The target was a phosphohistidine phosphatase from Arboricoccus pini. Its site spanned helices, loops and a little strand, with a mix of charged and hydrophobic side chains.

Target sequence: MAVTVRRLLLLRHAKSSWDDRDLADHTRPLALRGRTAAQTMGQFIKSQGLMPDRVLSSDSCRTRQTAEIVLGIQDRMPSVEWLAGLYLASAWQILTIIGEQGGTASSLLVLGHEPGIGVLANVLAGTGNDAERAAMKKKFPTTSLAIIEFRIDRWLEIAVGEGQLIRFVRPRDLAA

Starting minibinder, 73 residues: MKEEEKEKEEERKRFKKHWKKLKPKIIPAMKKLIKEYEEELKNGDSDDADELKKELAALKESLKEILKLARSQ

The two are predicted to dock like this:
Amino acid sequence: MAVTVRRLLLLRHAKSSWDDRDLADHTRPLALRGRTAAQTMGQFIKSQGLMPDRVLSSDSCRTRQTAEIVLGIQDRMPSVEWLAGLYLASAWQILTIIGEQGGTASSLLVLGHEPGIGVLANVLAGTGNDAERAAMKKKFPTTSLAIIEFRIDRWLEIAVGEGQLIRFVRPRDLAA
Amino acid sequence: MKEEEKEKEEERKRFKKHWKKLKPKIIPAMKKLIKEYEEELKNGDSDDADELKKELAALKESLKEILKLARSQ
């Protein structure tokens, strides 16, 4: 049957700064190299027409700064929900939030942290390019993006192994 | 009001069923990732060493919680 194709974008925040090792983790900002990688990923999202309808983001400093850069490049701002529940969330916590808060978005970006982001991407993607799936299983670097599509009418229907990995993109994949 | 609460309860039941299927698949992935993080830290001066240490600690804590939940099922 024809059902809606819903697109999930899983983005790991950009590289954190450890110049001040005594910062509370929630307040740790991006490193300069992280800001550059976020700009590159934002340009990729723009160039491919991948701007999400809705963003669910952890509320930490590094995820806010990543969102500011990535979303600031787009032609218009999507709605953004800042969620304490995504801060260092496990894969199952992220999946729960997607189901409960994805709403009517056709395209949903979740901006969060490893290891939850990477574990979730790997358990959701049941099909896709073998090399990209293997790369994603090995490592989910900072500022990396997984694009996974589901044939579901509602985000509550999201299920293990039923996603198709469209792309797994790392900042190094985009460097020229 | 009451209908909204009923919908939330059904959502929780659906996610609870979903998580039972998900947990056995997640545990091997988490254990594998722990090994890879430990290997990367052992190999020395990674640019991401401080971040990896934090993430490794979080991953180990998450694994502990999932294993606890798995035993209580």
């Amino acid at each position: 049957m024809a059902v809606t194709v819903r697109r999930l974008l899983l983005l790991r925040h950009a590289k954190s700064s450890w110049d001040d090792r005594d910062l509370a983790d929630h307040t740790r900002p991006l490193a300069l190299r992280g800001r550059t990688a976020a700009q590159t990923m934002g340009q990729f999202i723009k160039s491919q027409g991948l701007m999400p309808d809705r963003v669910l983001s952890s509320d930490s400093c590094r995820t806010r700064q990543t969102a500011e850069i990535v979303l600031g490049i787009q032609d218009r701002m999507p709605s953004v929900e800042w969620l304490a529940g995504l801060y260092l969330a496990s894969a199952w916590q992220i999946l729960t939030i997607i189901g409960e808060q994805g709403g009517t978005a056709s395209s949903l970006l979740v901006l969060g942290h490893e290891p939850g982001i990477g574990v979730l991407a790997n358990v959701l993607a049941g099909t896709g390019n073998d090399a990209e799936r293997a790369a994603m299983k090995k490592k989910f670097p900072t500022t990396s993006l997984a694009i996974i599509e589901f044939r579901i009418d509602r985000w509550l229907e999201i299920a293990v192994g039923e996603g198709q990995l469209i792309r797994f993109v790392r900042p190094r994949d985009l460097a020229a | 009001m009451k209908e909204e609460e009923k919908e939330k309860e059904e959502e929780r039941k659906r996610f609870k069923k979903h998580w039972k299927k998900l947990k056995p698949k997640i545990i091997p992935a988490m254990k594998k990732l722990i090994k890879e993080y430990e290997e990367e830290l052992k190999n020395g001066d990674s640019d991401d060493a401080d971040e990896l240490k934090k993430e490794l600690a979080a991953l180990k804590e998450s694994l502990k919680e999932i294993l606890k939940l798995a035993r209580s099922q």

All structures and outcomes here were computed, and none was measured. Each step changed binder residues in the current lead, the best design up to that point.

## Step 1

The changes were glycine in place of Glu11, glutamate in place of Arg14, isoleucine in place of Phe15 and glutamate in place of Asp48. On the target, Glu11 had touched Leu156, Arg14 had grazed it, Phe15 had covered Leu95, Thr96, Gly99 and Leu156, and Asp48 had paired with Lys15.

The predicted effect was neutral, so the starting design stayed. Ile15 kept only target Thr96, and Glu48 paired with target Lys139 instead.

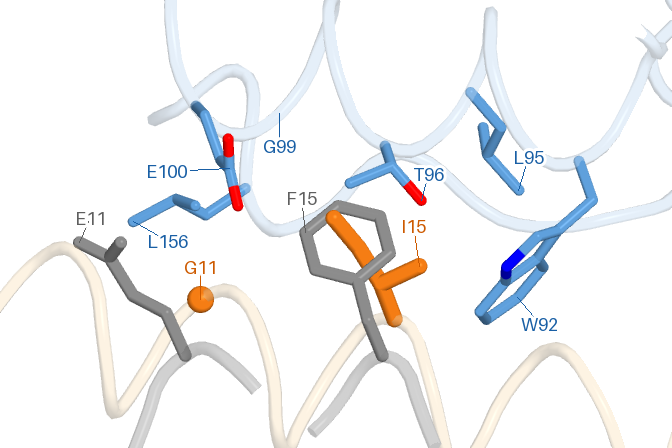
Isoleucine in place of Phe15 and glycine in place of Glu11, old side chains gray and new orange, with target Leu95, Thr96 and Leu156 in blue. Only one of the repeated predictions is pictured each time, with dashes for its possible hydrogen bonds; the text follows the consensus of the predictions, so the two can differ.

## Step 2

Helix 1 took valine in place of Glu7, and helix 3 took proline in place of Asp50, phenylalanine in place of Lys54 and isoleucine in place of Ala58. Asp50 had contacted target Trp18 and Arg21, and Lys54 had paired with target Asp25. The other two lacked steady contacts.

The predicted effect was positive, and this became the current lead. Phe54 lay against target Trp18, Asp25 and Leu88, and Ile58 reached target Leu88 and Pro115. The added hydrophobic packing probably helped, though no change was isolated.

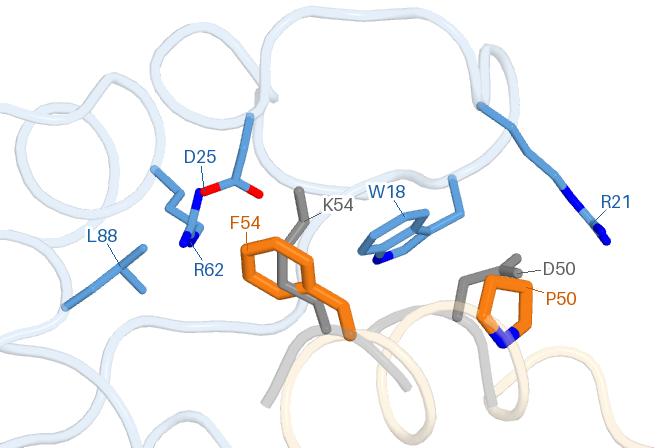
Phenylalanine in place of Lys54 and proline in place of Asp50, with target Trp18, Arg21, Asp25 and Leu88.

## Step 3

This step put isoleucine in place of Leu33, aspartate in place of Glu51, phenylalanine in place of Glu55 and valine in place of Leu59. Both leucines had touched target Pro115. Both glutamates had paired with target Arg12, and Glu51 also with target Lys15.

The predicted effect was strongly negative. The binder could not be placed reliably, so lost charge pairing was only a possible cause.

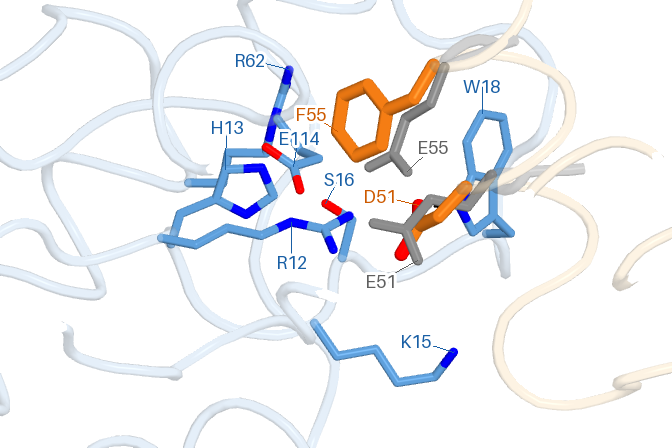
Aspartate in place of Glu51 and phenylalanine in place of Glu55, with target Arg12, Lys15 and Trp18.

## Step 4

Next came threonine in place of Lys25, tyrosine in place of Phe54 and histidine in place of Glu55. Their target partners had been Val160 for Lys25, Trp18, Asp25 and Leu88 for Phe54, and Arg12 for Glu55.

Together they had a negative predicted effect. The modelled complex was too uncertain to show why.

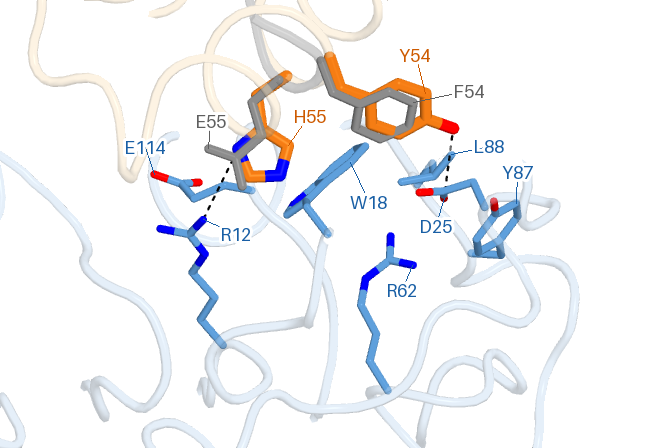
Histidine in place of Glu55 and tyrosine in place of Phe54, with target Arg12, Trp18 and Leu88.

## Step 5

Aspartate in place of Glu51 was tried alone. This helix 3 glutamate had formed salt bridges with target Arg12 and Lys15 and rested on target Trp18.

The predicted effect was positive, and the change was kept. Asp51 retained the target's Lys15 and Trp18, gave up its Arg12 and gained a hydrogen bond to Trp18. The shorter side chain seemed to position the carboxylate better, which pointed to the other changes as the trouble in step 3.

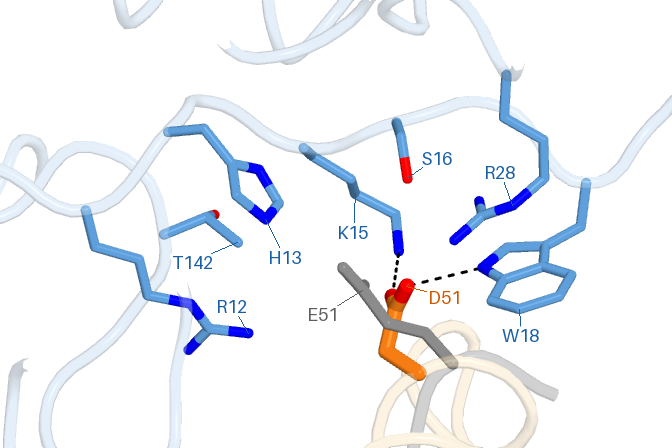
Aspartate in place of Glu51, with target Arg12, Lys15 and Trp18.

## Step 6

Helix 2 received leucine in place of Tyr37, which had only brushed target Glu114 and Pro115.

The change had a negative predicted effect. Leu37 made no lasting contact, and binder Lys25 left target Val123. The ring may have supported the binder's own helix packing, but the contacts explained little.

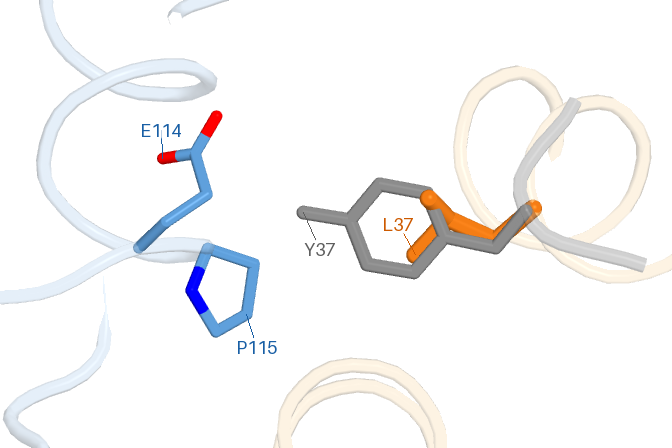
Leucine in place of Tyr37, with target Glu114 and Pro115.

## Step 7

The changes were lysine in place of Glu11, aspartate in place of Glu40, glycine in place of Asp51 and arginine in place of Ile58. On the target, Glu11 had grazed Trp92 and Gln93, Glu40 had paired with Lys139, Asp51 had held Lys15 and Trp18, and Ile58 had touched Pro115.

The predicted effect came out negative. Lys11 paired with target Glu100 and Arg58 hydrogen-bonded to the backbone of target Leu88, but these gains apparently did not offset the salt bridges lost at binder positions 40 and 51.

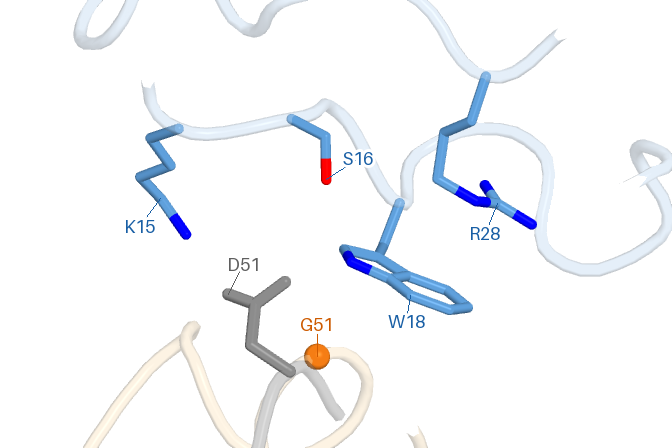
Glycine in place of Asp51, with target Lys15 and Trp18.

## Step 8

This step combined glutamate in place of Phe15, a loop residue lying on target Trp92, with tryptophan in place of Asp51, the partner of target Lys15 and Trp18.

A strongly negative predicted effect followed, with no dependable binding geometry. A bulky ring plausibly fitted poorly where a small acid had sat, although either change could have been responsible.

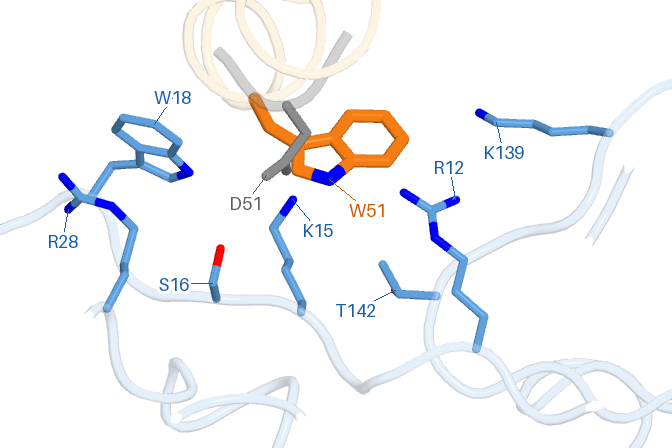
Tryptophan in place of Asp51, with target Arg12, Lys15 and Trp18.

## Step 9

Helix 3 took glutamine in place of Pro50 and isoleucine in place of Asp51. Both old residues had rested on target Trp18, and Asp51 had also paired with target Lys15.

The predicted effect was large and negative. Gln50 hydrogen-bonded to target Arg21, while Ile51 still touched target Trp18 but made neither of aspartate's polar bonds. Packing alone seemed insufficient there, though contacts elsewhere were lost too.

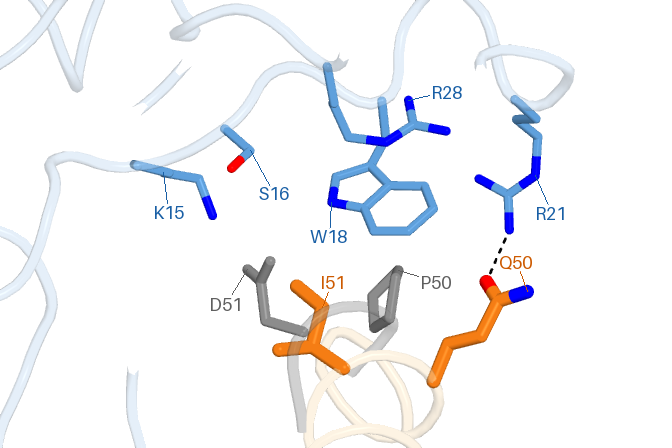
Isoleucine in place of Asp51 and glutamine in place of Pro50, with target Lys15, Trp18 and Arg21.

## Step 10

The only change was tyrosine in place of Leu59, which had sat against target Pro115.

Its predicted effect was negative. Tyr59 reached both Pro115 and Val119 on the target, while binder Ile58 moved from target Pro115 to Leu88. The larger ring may have crowded its neighbour despite touching more of the target.

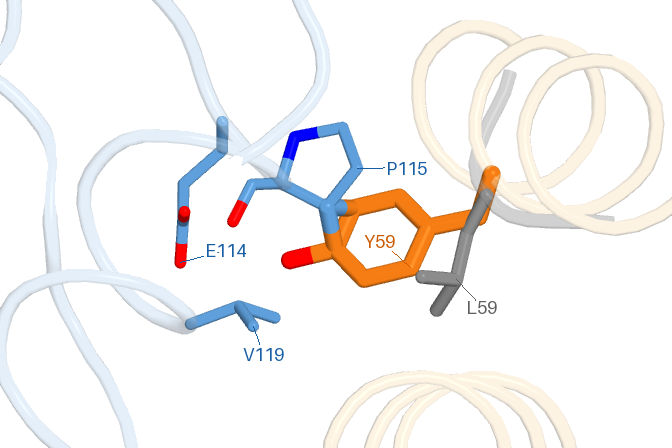
Tyrosine in place of Leu59, with target Pro115 and Val119.

## Step 11

This step put tyrosine in place of Glu11, glutamine in place of Phe15 and leucine in place of Asp51. Glu11 had skimmed target Trp92 and Gln93, Phe15 had leaned on that tryptophan, and Asp51 had engaged target Lys15 and Trp18.

The predicted effect was strongly negative. The binder shifted, with Tyr11 spreading over target Thr96, Gly99, Glu100 and Leu156, while Gln15 and Leu51 made little contact. Gains along helix 1 evidently could not make up for losses elsewhere.

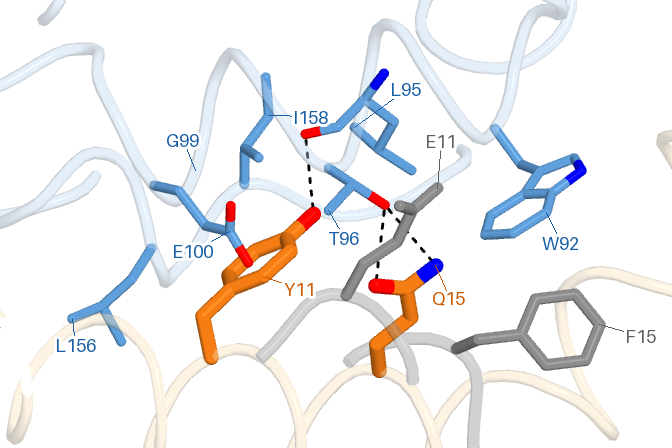
Tyrosine in place of Glu11 and glutamine in place of Phe15, the old binder overlaid on the new pose, with target Trp92, Thr96 and Leu156.

## Step 12

Next were lysine in place of Leu22, asparagine in place of Asp51 and isoleucine in place of Phe54. On the target, Leu22 had touched Trp92 and Val160, Asp51 had held Lys15 and Trp18, and Phe54 had covered Trp18, Asp25 and Leu88.

The combination had a strongly negative predicted effect and left the binder's placement unresolved. Adding charge at a hydrophobic patch, neutralizing the acid and removing the ring could each have contributed.

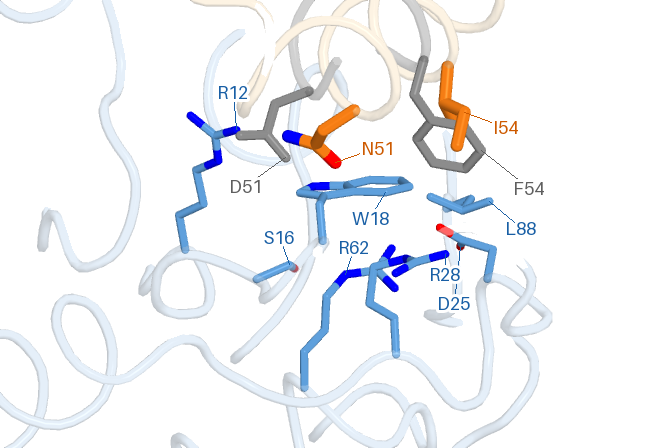
Asparagine in place of Asp51 and isoleucine in place of Phe54, with target Trp18, Asp25 and Leu88.

## Step 13

The binder received asparagine in place of Lys32 and glutamate in place of Asp47. Lys32 had grazed target Lys137, and Asp47, in a loop, had made a backbone hydrogen bond to target Lys15.

With a positive predicted effect, both entered the current lead. Glu47 kept that bond and added a salt bridge to target Arg33, perhaps through its longer reach, while Asn32 remained in faint contact. Neither was tested alone.

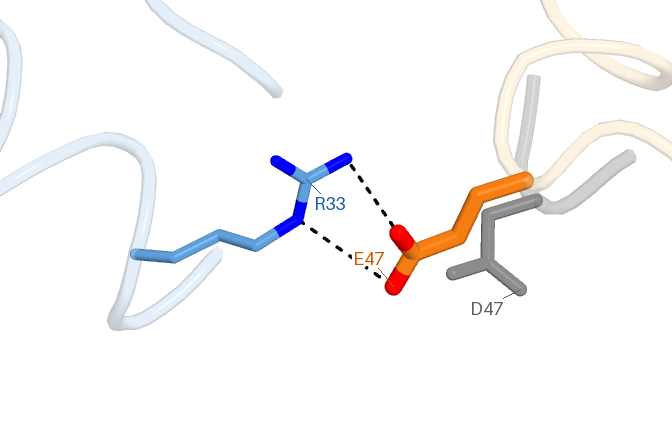
Glutamate in place of Asp47, with target Arg33.

## Step 14

Helix 3 took methionine in place of Glu55 and tyrosine in place of Ile58. Glu55 had paired with target Arg12 and touched target Glu114, and Ile58 had lain on target Leu88 and Pro115.

The predicted effect was negative by a wide margin. The binder adopted a different pose, with both new residues on target Pro115. Losing the salt bridge or adding bulk may have displaced it.

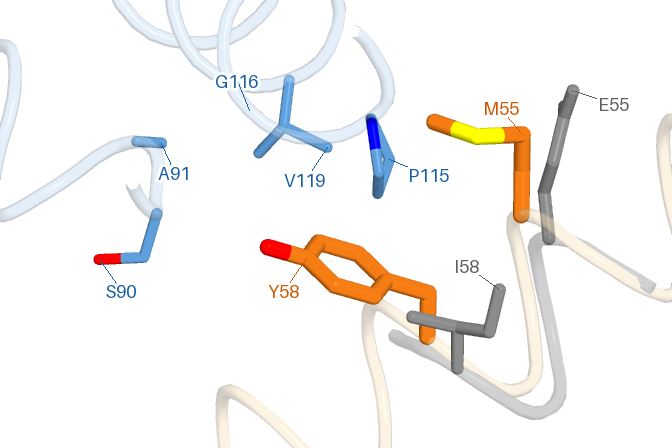
Tyrosine in place of Ile58 and methionine in place of Glu55, the old binder overlaid on the new pose, with target Pro115 and Val119.

## Step 15

Glutamine in place of Glu55, the partner of target Arg12 and Glu114, was tried alone.

The predicted effect was strongly negative. Gln55 still touched target Glu114, but the salt bridge was gone, as was the hydrogen bond from binder Asp51 to target Trp18. Because glutamine nearly matches glutamate in shape, the charge was probably what mattered.

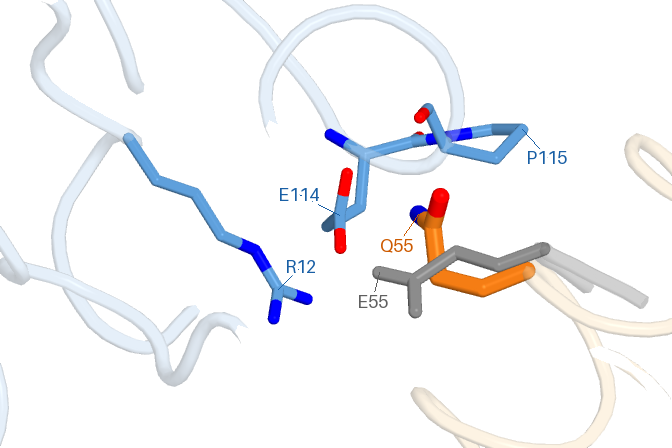
Glutamine in place of Glu55, with target Arg12 and Glu114.

## Step 16

Helix 1 received arginine in place of Glu10, which had no steady target contact.

The predicted effect was neutral, and the current lead stood. Arg10 found no partner either, which likely explained why reversing the charge mattered so little.

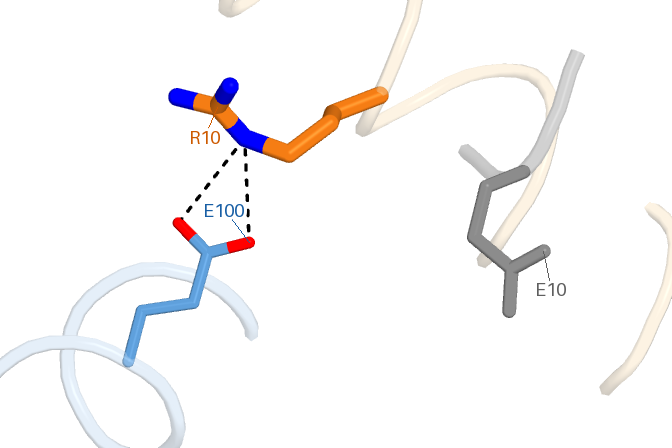
Arginine in place of Glu10, the old binder overlaid on the new pose, with target Glu100.

## Step 17

Arginine in place of Glu10 returned, alongside proline in place of Phe15 and glycine in place of Lys16. Phe15 by now only brushed target Trp92, and the others had no stable contact.

The predicted effect was positive, and all three were kept. Pro15 settled on target Trp92, binder Lys13 made a backbone hydrogen bond to that residue, and binder Lys17 bonded to the backbone of target Leu156. Since Arg10 alone had been neutral, the proline and glycine, both common in turns, may have helped by reshaping the loop.

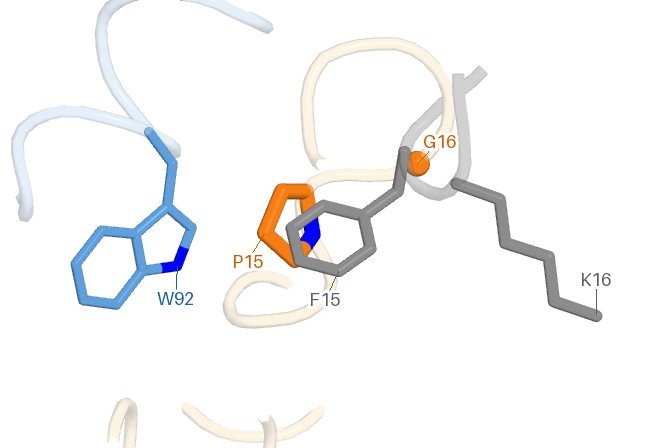
Proline in place of Phe15 and glycine in place of Lys16, with target Trp92.

## The resulting design

The best design carried the changes from steps 2, 5, 13 and 17, and its predicted binding was far better than at the start.

Final sequence: MKEEEKVKERERKRPGKHWKKLKPKIIPAMKNLIKEYEEELKNGDSEDAPDLKFELAILKESLKEILKLARSQ

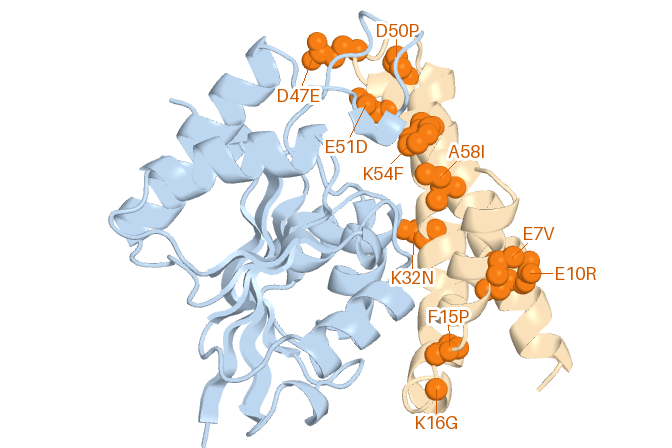
The whole final complex, target pale blue and binder pale orange, with side chains that differ from the start as orange spheres.

The predictions favored acids facing the target's basic residues. The clearest cases were on helix 3: aspartate at binder position 51 for target Lys15 and Trp18, and glutamate at 55 for target Arg12. Binder Glu40, Glu47 and Asp48 extended this pairing to target Lys139, Arg33 and Lys15.

They also favored hydrophobic side chains beside those acids, with binder Phe54, Ile58 and Leu59 covering target Trp18, Leu88 and Pro115. A second patch, around target Trp92, Val119 and Val160, was met by binder Leu22, Ile26, Met30 and Ile66 and by the proline of the Pro15–Gly16 loop.

The predictions disfavored removing the charge at binder position 55, tyrosine at 59 and leucine at 37. Every design with an uncharged residue at 51 also fared worse, although each carried other changes, and extra contacts from helix 1 did not rescue those that gained them.